Nanobody replacements against a Thermoproteaceae DNA-binding protein

The target, a DNA-binding protein from Thermoproteaceae (possibly one domain of it): MTLRYIAEGRLVGGRCTRCGGAFFPYSPICIHCGGEARPEEVPRSGVVLSYSVVHVSNGRFKTPYTVAIAKFGDFQLPGYVKEGPVDIGDEVVWEVGELEGDRWYYFRRLR

The starting nanobody binder, numbered sequentially like the target: QVQLAESGGGLVQPGGSLRLSCSASGGIDDFFYVGWYRQAPGKQRELVASIYLPILDVTNYADSVKGRFTISRDNVEKRVYLEMNNLKPEDTAVYYCNAIRDMEGYWGQGTQVTVSS

A model of the two together, with the target as the first chain:
């Protein structure tokens, strides 16, 4: 399954009009307060908050692989890390491209 | 037209276990995100655990439940579960399933969990 925005090469989260909170992925109902949320583009660059190196999977991805949680502006979201190790505090960008045969997003470390 | 249904709530003693289930009409497996939330009387709804489907299967937990609760999916039954172990009185709440796909967000009606001696 691919989110509509990801198919268009975009990451879009929600911004609540009632509480101002941000969240990912977009939903018209705020996960924090139940108010109306509007779509907002996720900024391109962010900072790694945490990561895990996965050595055993259910057969979906080649192991080992790294997933990270990163903050892009006010949005926090998980992502597969392409090409390399990351550490907490590293800058990353998100990209949309091919991931394991699907059009999906991933993170790439900035040098 | 998508309907979410939670099940598995009930009354248990402290230290007990429950498994909550979330299902969607047409299956949960075409959703990007599923989250379990809870709301105790007089308190705001809070995130308990979440899972990002279908590519990464990344899970997140509130600090208060780490090590005790596990969110998972079952590809055969097309459900998302919340396994709750070592339950405490402070876990008493109505538990809600939230699921998001293609700009659509859905909430279930909730299932009561009561932890009492």
């Amino acid at each position: 399954m691919t989110l509509r925005y990801i198919a268009e090469g975009r990451l879009v989260g929600g911004r609540c009009t009632r509480c101002g909170g941000a969240f990912f992925p977009y939903s018209p109902i705020c996960i924090h307060c139940g108010g109306e949320a509007r779509p907002e583009e996720v900024p391109r660059s962010g900072v790694v908050l945490s990561y895990s190196v996965v050595h055993v999977s259910n057969g979906r991805f080649k192991t080992p692989y790294t997933v990270a949680i990163a903050k892009f502006g006010d949005f926090q979201l998980p992502g597969y890390v392409k090409e390399g190790p990351v550490d907490i505090g590293d800058e990353v960008v998100w990209e949309v491209g091919e991931l394991e045969g699907d059009r999906w997003y991933y993170f790439r470390r900035l040098r | 037209q998508v309907q979410l249904a939670e099940s598995g709530g009930g009354l248990v003693q402290p230290g007990g276990s429950l498994r909550l289930s979330c299902s969607a009409s047409g299956g949960i497996d075409d959703f990007f995100y599923v989250g379990w939330y809870r709301q105790a009387p007089g308190k705001q709804r809070e995130l308990v655990a979440s899972i990002y489907l279908p590519i990464l299967d990344v899970t997140n937990y509130a600090d208060s439940v780490k090590g005790r609760f596990t969110i998972s999916r079952d590809n055969v039954e097309k459900r998302v579960y919340l396994e709750m172990n070592n339950l405490k009185p402070e876990d008493t709440a109505v538990y809600y399933c939230n699921a998001i796909r293609d700009m659509e967000g859905y909430w279930g009606q909730g299932t009561q969990v009561t932890v009492s001696s």

Every structure and outcome here is a computed prediction, and none comes from a binding experiment.

Mutant 1. The binder's Y33, in CDR1, rests against target P25. What does Y to P at position 33 do? Prediction: The mutant ranks worse, and the starting sequence remains the working design. No reliable binding pose emerges. Proline removes both the aromatic ring and the backbone NH, which may unsettle this part of CDR1.

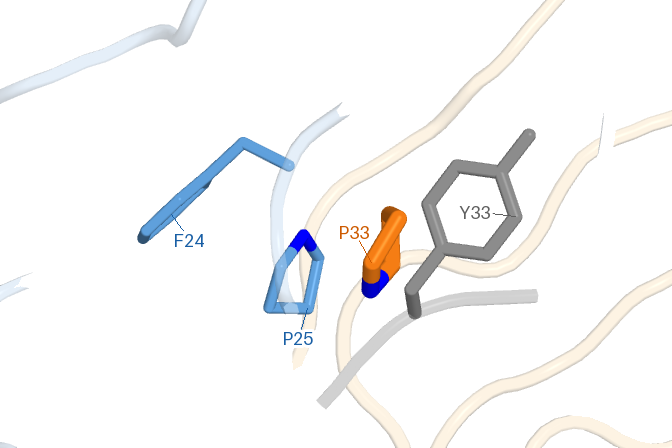
Y to P at position 33 near target F24 and P25, with the old side chain gray, the new one orange and target residues blue. Throughout, dashed lines are the polar contacts of just the one model drawn; only those that persist from model to model count as bonds in the text.

Mutant 2. In CDR2, Y52 lies against target F24 and P78 and hydrogen-bonds to the F24 backbone. What follows from Y to W at position 52? Prediction: Predicted affinity increases, and W52 joins the working design. Tryptophan keeps both packing partners, though this model lacks the hydrogen bond. Binder Y33 moves from target P25 to I31, where binder N98 now also packs and Y37 makes a backbone hydrogen bond. The larger ring probably fills its nonpolar site better and helps seat the binder against I31.

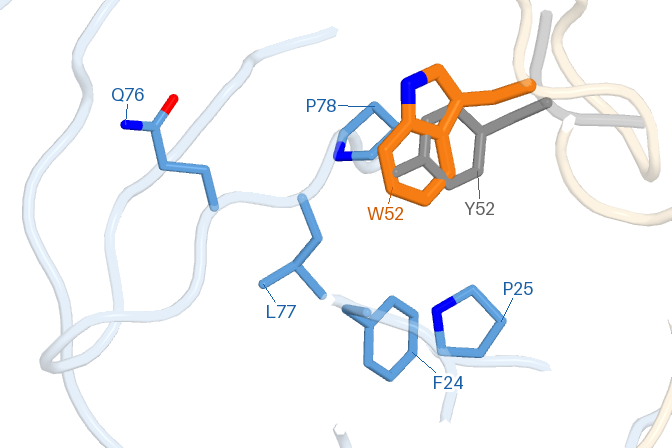
Y to W at position 52, with target F24, P25 and P78.

Mutant 3. The binder's D102, in CDR3, touches target L3 and R4, forming a salt bridge with R4 and a hydrogen bond to its backbone. How does D to S at position 102 fare? Prediction: It ranks far worse and is dropped. The binder adopts a different pose, with serine hydrogen-bonded to the target's own D102. A short, neutral side chain apparently cannot hold CDR3 beside the target's N-terminus.

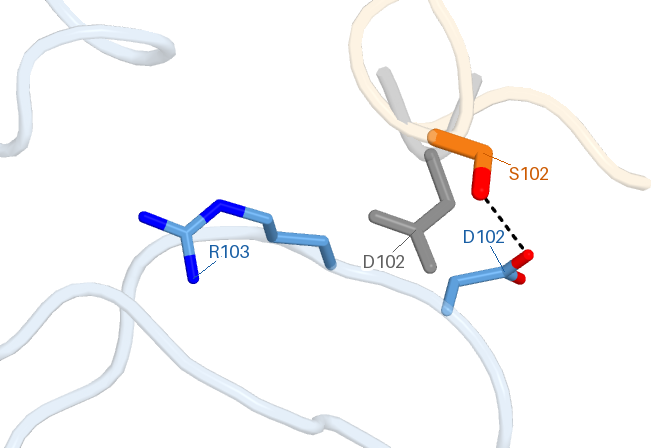
D to S at position 102, with the binders superimposed near target D102 and R103.

Mutant 4. Starting again from the aspartate that grips target L3 and R4, what is the effect of D to E at position 102? Prediction: The ranking hardly moves, so aspartate stays. Glutamate hydrogen-bonds to the backbone of target Y5 and lies against Y5 and P25, while binder M103 gains a backbone-to-backbone hydrogen bond with target Y26. The longer acid seems to find an equivalent anchor one residue along.

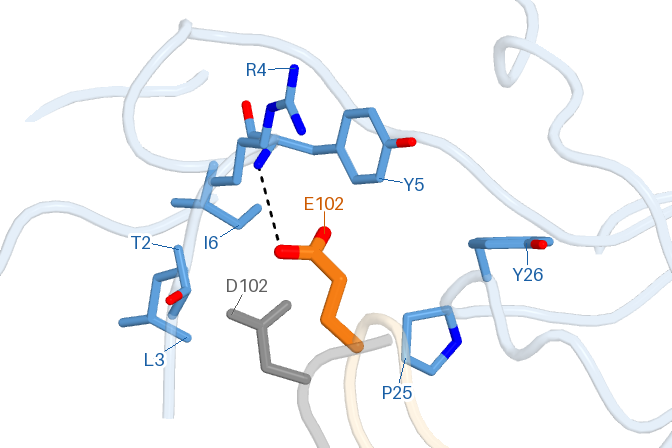
D to E at position 102, with target L3, R4, Y5, P25 and Y26.

Mutant 5. Binder Y33 now sits against target I31. What comes of Y to W at position 33? Prediction: Predicted affinity decreases sharply, and tyrosine is kept. Tryptophan finds no lasting partner on the target. Binder N98 leaves I31, I100 leaves F23, and the binder's D102 shifts its hydrogen bond from the backbone of R4 to that of M1. The double ring is probably too bulky here and displaces CDR3.

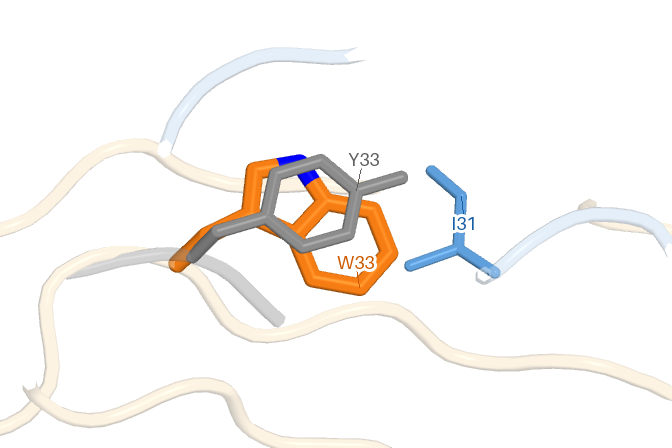
Y to W at position 33, with target I31.

Mutant 6. N98, at the base of CDR3, also touches target I31. What happens with N to R at position 98? Prediction: This mutant ranks much worse and is set aside. It yields no dependable pose. A long, charged side chain is likely hard to accommodate against nonpolar isoleucine.

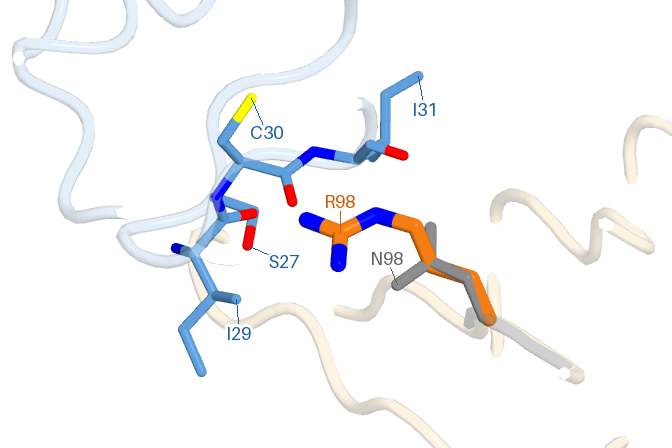
N to R at position 98, superimposed on the working design near target S27, I29, C30 and I31.

Mutant 7. The binder's E104, in CDR3, only grazes target S27 and P28. How does E to H at position 104 compare? Prediction: There is a large decrease in predicted affinity, so glutamate remains. The model cannot place the mutant with confidence. The faint original contacts do not explain this, although glutamate might support the loop's shape or contribute through its charge.

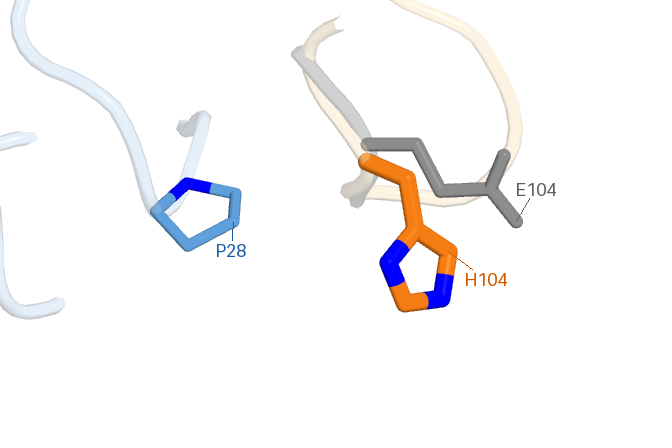
E to H at position 104, with target P28.

Mutant 8. Back at the asparagine beside target I31, what does N to Y at position 98 bring? Prediction: The mutant ranks far worse, leaving the working design as it is. Tyrosine hydrogen-bonds to target S27 but gives up I31. Binder I100 loses F23 and I31, and binder F32 loses L3. The ring seems to disrupt more packing than its new bond and a few other new contacts repay.

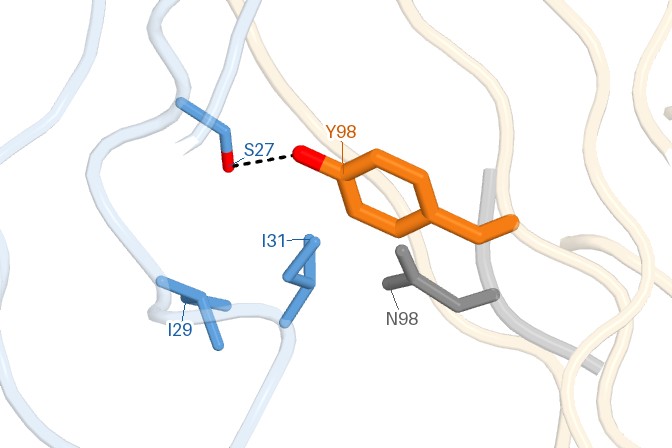
N to Y at position 98, with target S27, I29 and I31.

Mutant 9. In CDR2, P54 contacts target M1. What is the result of P to F at position 54? Prediction: The mutant ranks better, and F54 is carried forward with W52. Phenylalanine retains M1 and reaches target W104. Binder I55 picks up target L99, while binder M103 lets go of R4. A broad aromatic face probably covers the methionine and tryptophan better than proline can.

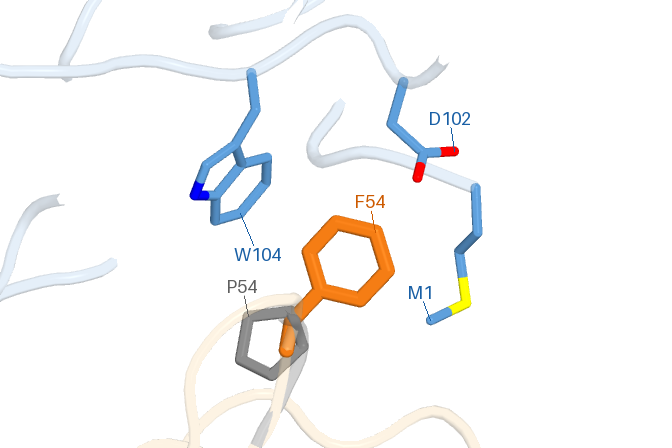
P to F at position 54, with target M1, D102 and W104.

Mutant 10. Next door, binder I55 nestles against target F61, L99 and W104. What about I to D at position 55? Prediction: Predicted affinity decreases steeply, and the replacement is discarded. No trustworthy pose is found. Putting a carboxylate among three hydrophobic side chains would probably strip away its water with little compensation.

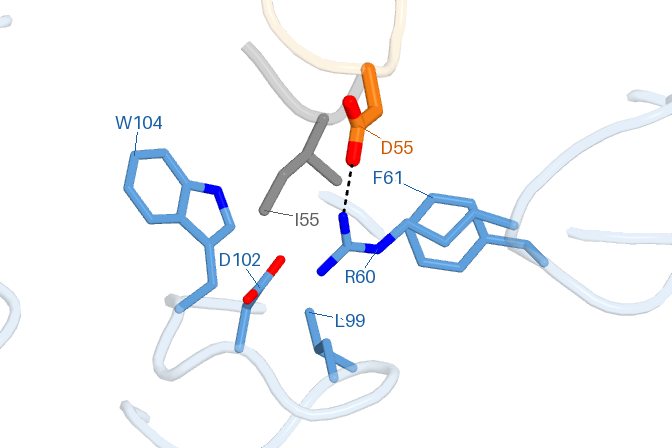
I to D at position 55, with target R60, F61, L99, D102 and W104.

Mutant 11. The binder's M103, in CDR3, lies against target Y5 and Y26. How does M to F at position 103 turn out? Prediction: It ranks worse, so methionine stays. Phenylalanine keeps both tyrosines and adds target R4, so the contacts alone do not account for the decline. Flexible methionine may simply fit this surface better than a rigid ring.

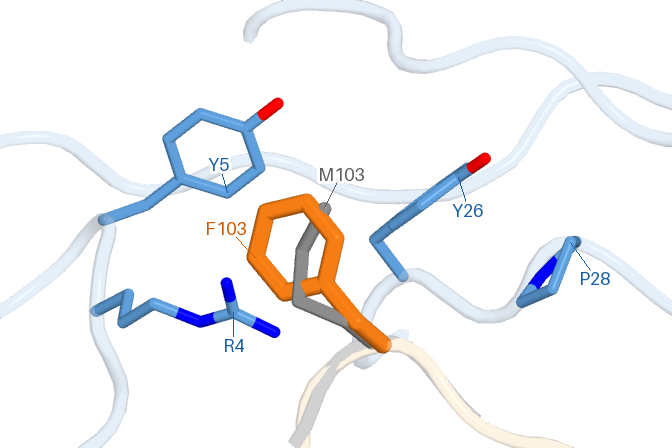
M to F at position 103, with target R4, Y5, Y26 and P28.

Mutant 12. Returning to the isoleucine against target F61, L99 and W104, what follows from I to P at position 55? Prediction: Predicted affinity increases, and the working design now carries W52, F54 and P55. Proline holds F61 and W104 but not L99. Binder F54 gains target R60 and binder W107 gains G34, while L56 loses Y80 and the binder's D102 loses its salt bridge with R4. Proline keeps the position nonpolar and may stiffen the CDR2 turn in a useful shape.

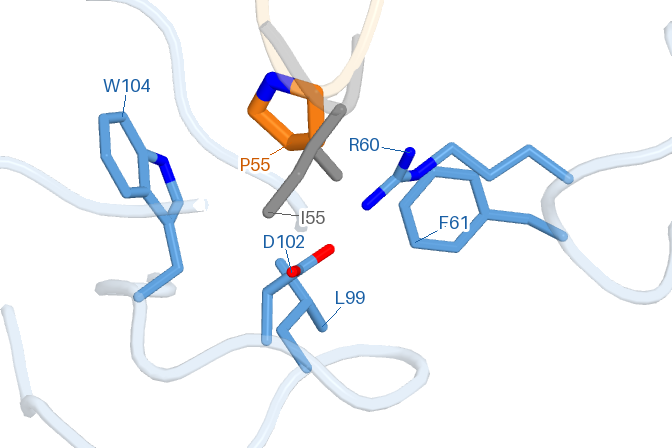
I to P at position 55, with target R60, F61, L99, D102 and W104.

Mutant 13. Binder N98 still rests on target I31. What does N to L at position 98 do? Prediction: This one ranks much worse and is not adopted. Leucine touches I31 too, but binder Y33 loses that contact and V58 loses I69. Binder W52, which hydrogen-bonds to the target's F24 backbone in the working design, trades that bond for packing on F24 and P25. Considering arginine and tyrosine as well, the site appears to need asparagine's compact, polar shape.

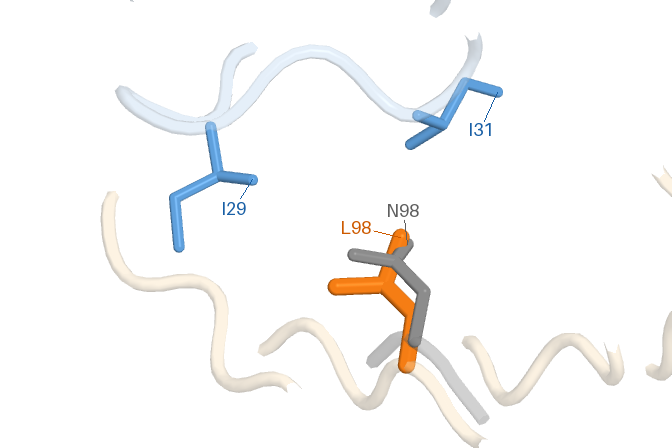
N to L at position 98, with target I29 and I31.

Mutant 14. The binder's D102 continues to touch target L3 and R4 and to hydrogen-bond with the R4 backbone. What is the effect of D to T at position 102? Prediction: A large decrease in predicted affinity leaves aspartate in place. The mutant has no convincing pose. Even without the salt bridge, the carboxylate seems to be an anchor that a hydroxyl cannot replace.

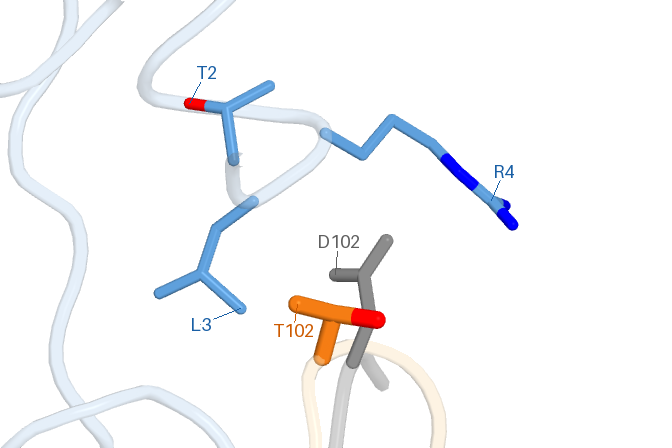
D to T at position 102, superimposed on the working design near target T2, L3 and R4.

Mutant 15. Binder F54 contacts target M1, R60, D102 and W104. How does F to W at position 54 compare? Prediction: The two rank about equally, and phenylalanine is retained. Tryptophan keeps all these partners and hydrogen-bonds to the M1 backbone, and the binder's D102 regains its salt bridge with R4. Either ring seems to cover the patch adequately, and the added polar contacts bring no clear benefit.

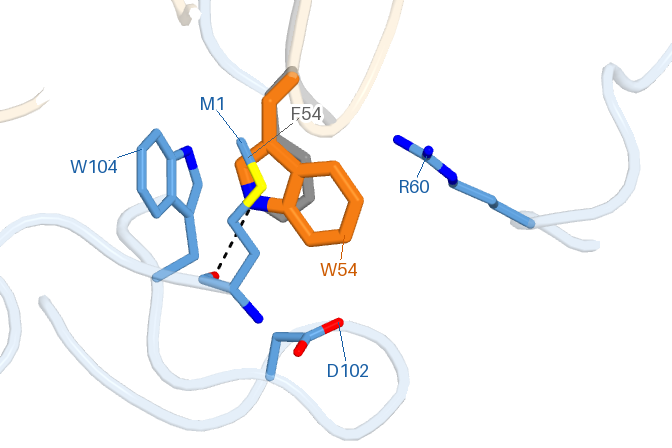
F to W at position 54, with target M1, R60, D102 and W104.

Mutant 16. With F54 and P55 present, and the binder's aspartate still on target L3 and R4, what comes of D to S at position 102? Prediction: Once more it ranks far worse and is dropped. The pose changes, and serine hydrogen-bonds to target D102 and the backbone of R103. The CDR2 replacements apparently cannot make up for the missing acid.

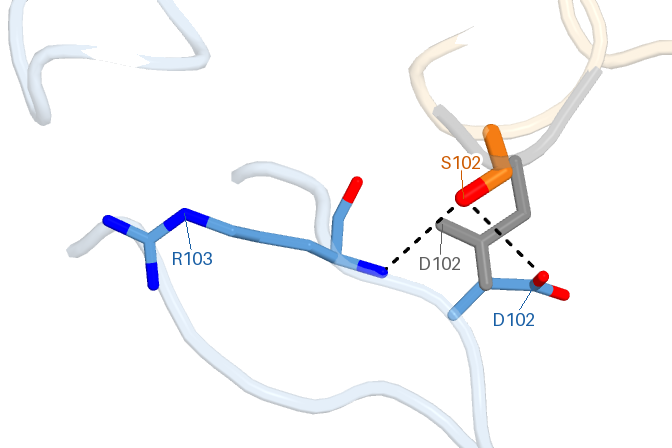
D to S at position 102, with the binders superimposed near target D102 and R103.

Mutant 17. Binder Y33 leans on target I31. What happens with Y to L at position 33? Prediction: Predicted affinity is essentially unchanged, and tyrosine stays. Leucine contacts target P25 instead. Binder W52 gains packing on F24 and P25 and L56 regains Y80, but Y37 and W52 lose their hydrogen bonds to the target backbone, and V58 loses I69. These exchanges appear to balance, suggesting that a moderately sized hydrophobic residue suffices here.

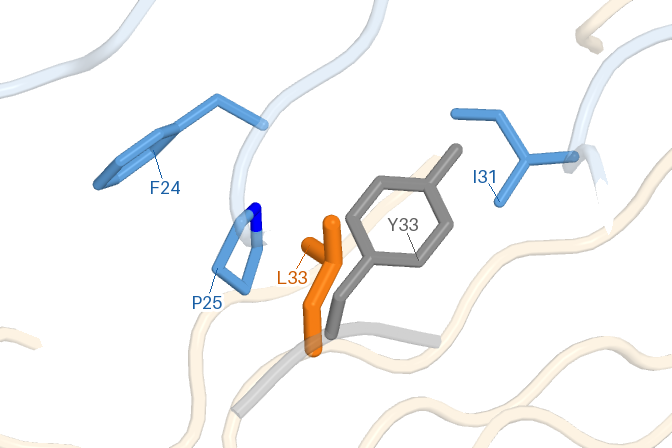
Y to L at position 33, with target F24, P25 and I31.

Mutant 18. The ring of binder F54 spans target M1, R60, D102 and W104. How does F to L at position 54 fare? Prediction: The mutant ranks worse, so phenylalanine remains. Leucine only brushes M1 and W104. Hydrophobic character alone seems insufficient without the reach and flat surface of an aromatic ring.

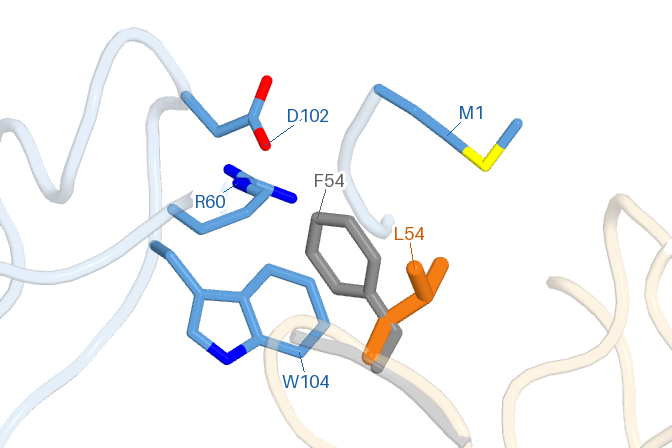
F to L at position 54, with target M1, R60, D102 and W104.

The best design overall combines Y to W at position 52, P to F at position 54 and I to P at position 55, all in CDR2. It ranks far better than the start, and its interface is predicted with confidence.

Its sequence: QVQLAESGGGLVQPGGSLRLSCSASGGIDDFFYVGWYRQAPGKQRELVASIWLFPLDVTNYADSVKGRFTISRDNVEKRVYLEMNNLKPEDTAVYYCNAIRDMEGYWGQGTQVTVSS

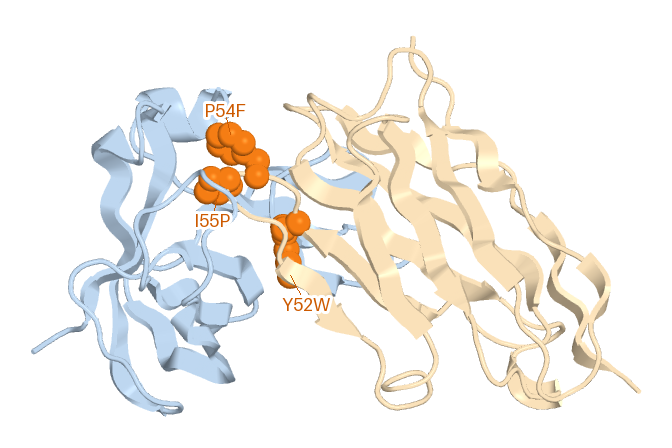
The final complex, with the target pale blue, the binder pale orange and the side chains that differ from the start as orange spheres.

What does this target want from a binder? In CDR2, the predictions favor tryptophan at 52 against target F24 and P78, phenylalanine or tryptophan at 54 over M1 and W104, and nonpolar proline at 55 against F61 and W104. In CDR3, they favor an acid at 102 bonded to the backbone near target R4 and Y5, methionine at 103 against Y5 and Y26, and keeping glutamate at 104. Around target I31, they favor asparagine at 98 and tyrosine at 33, though leucine at 33 does about as well. Binder F32, Y37, L56, V58, I100 and W107 complete the modelled interface, but no mutant tests them.

The predictions argue against proline or tryptophan at 33, leucine at 54, aspartate at 55, arginine, tyrosine or leucine at 98, serine or threonine at 102, phenylalanine at 103 and histidine at 104. Overall, they favor aromatic coverage and a compact turn in CDR2, with the existing CDR3 anchors left undisturbed.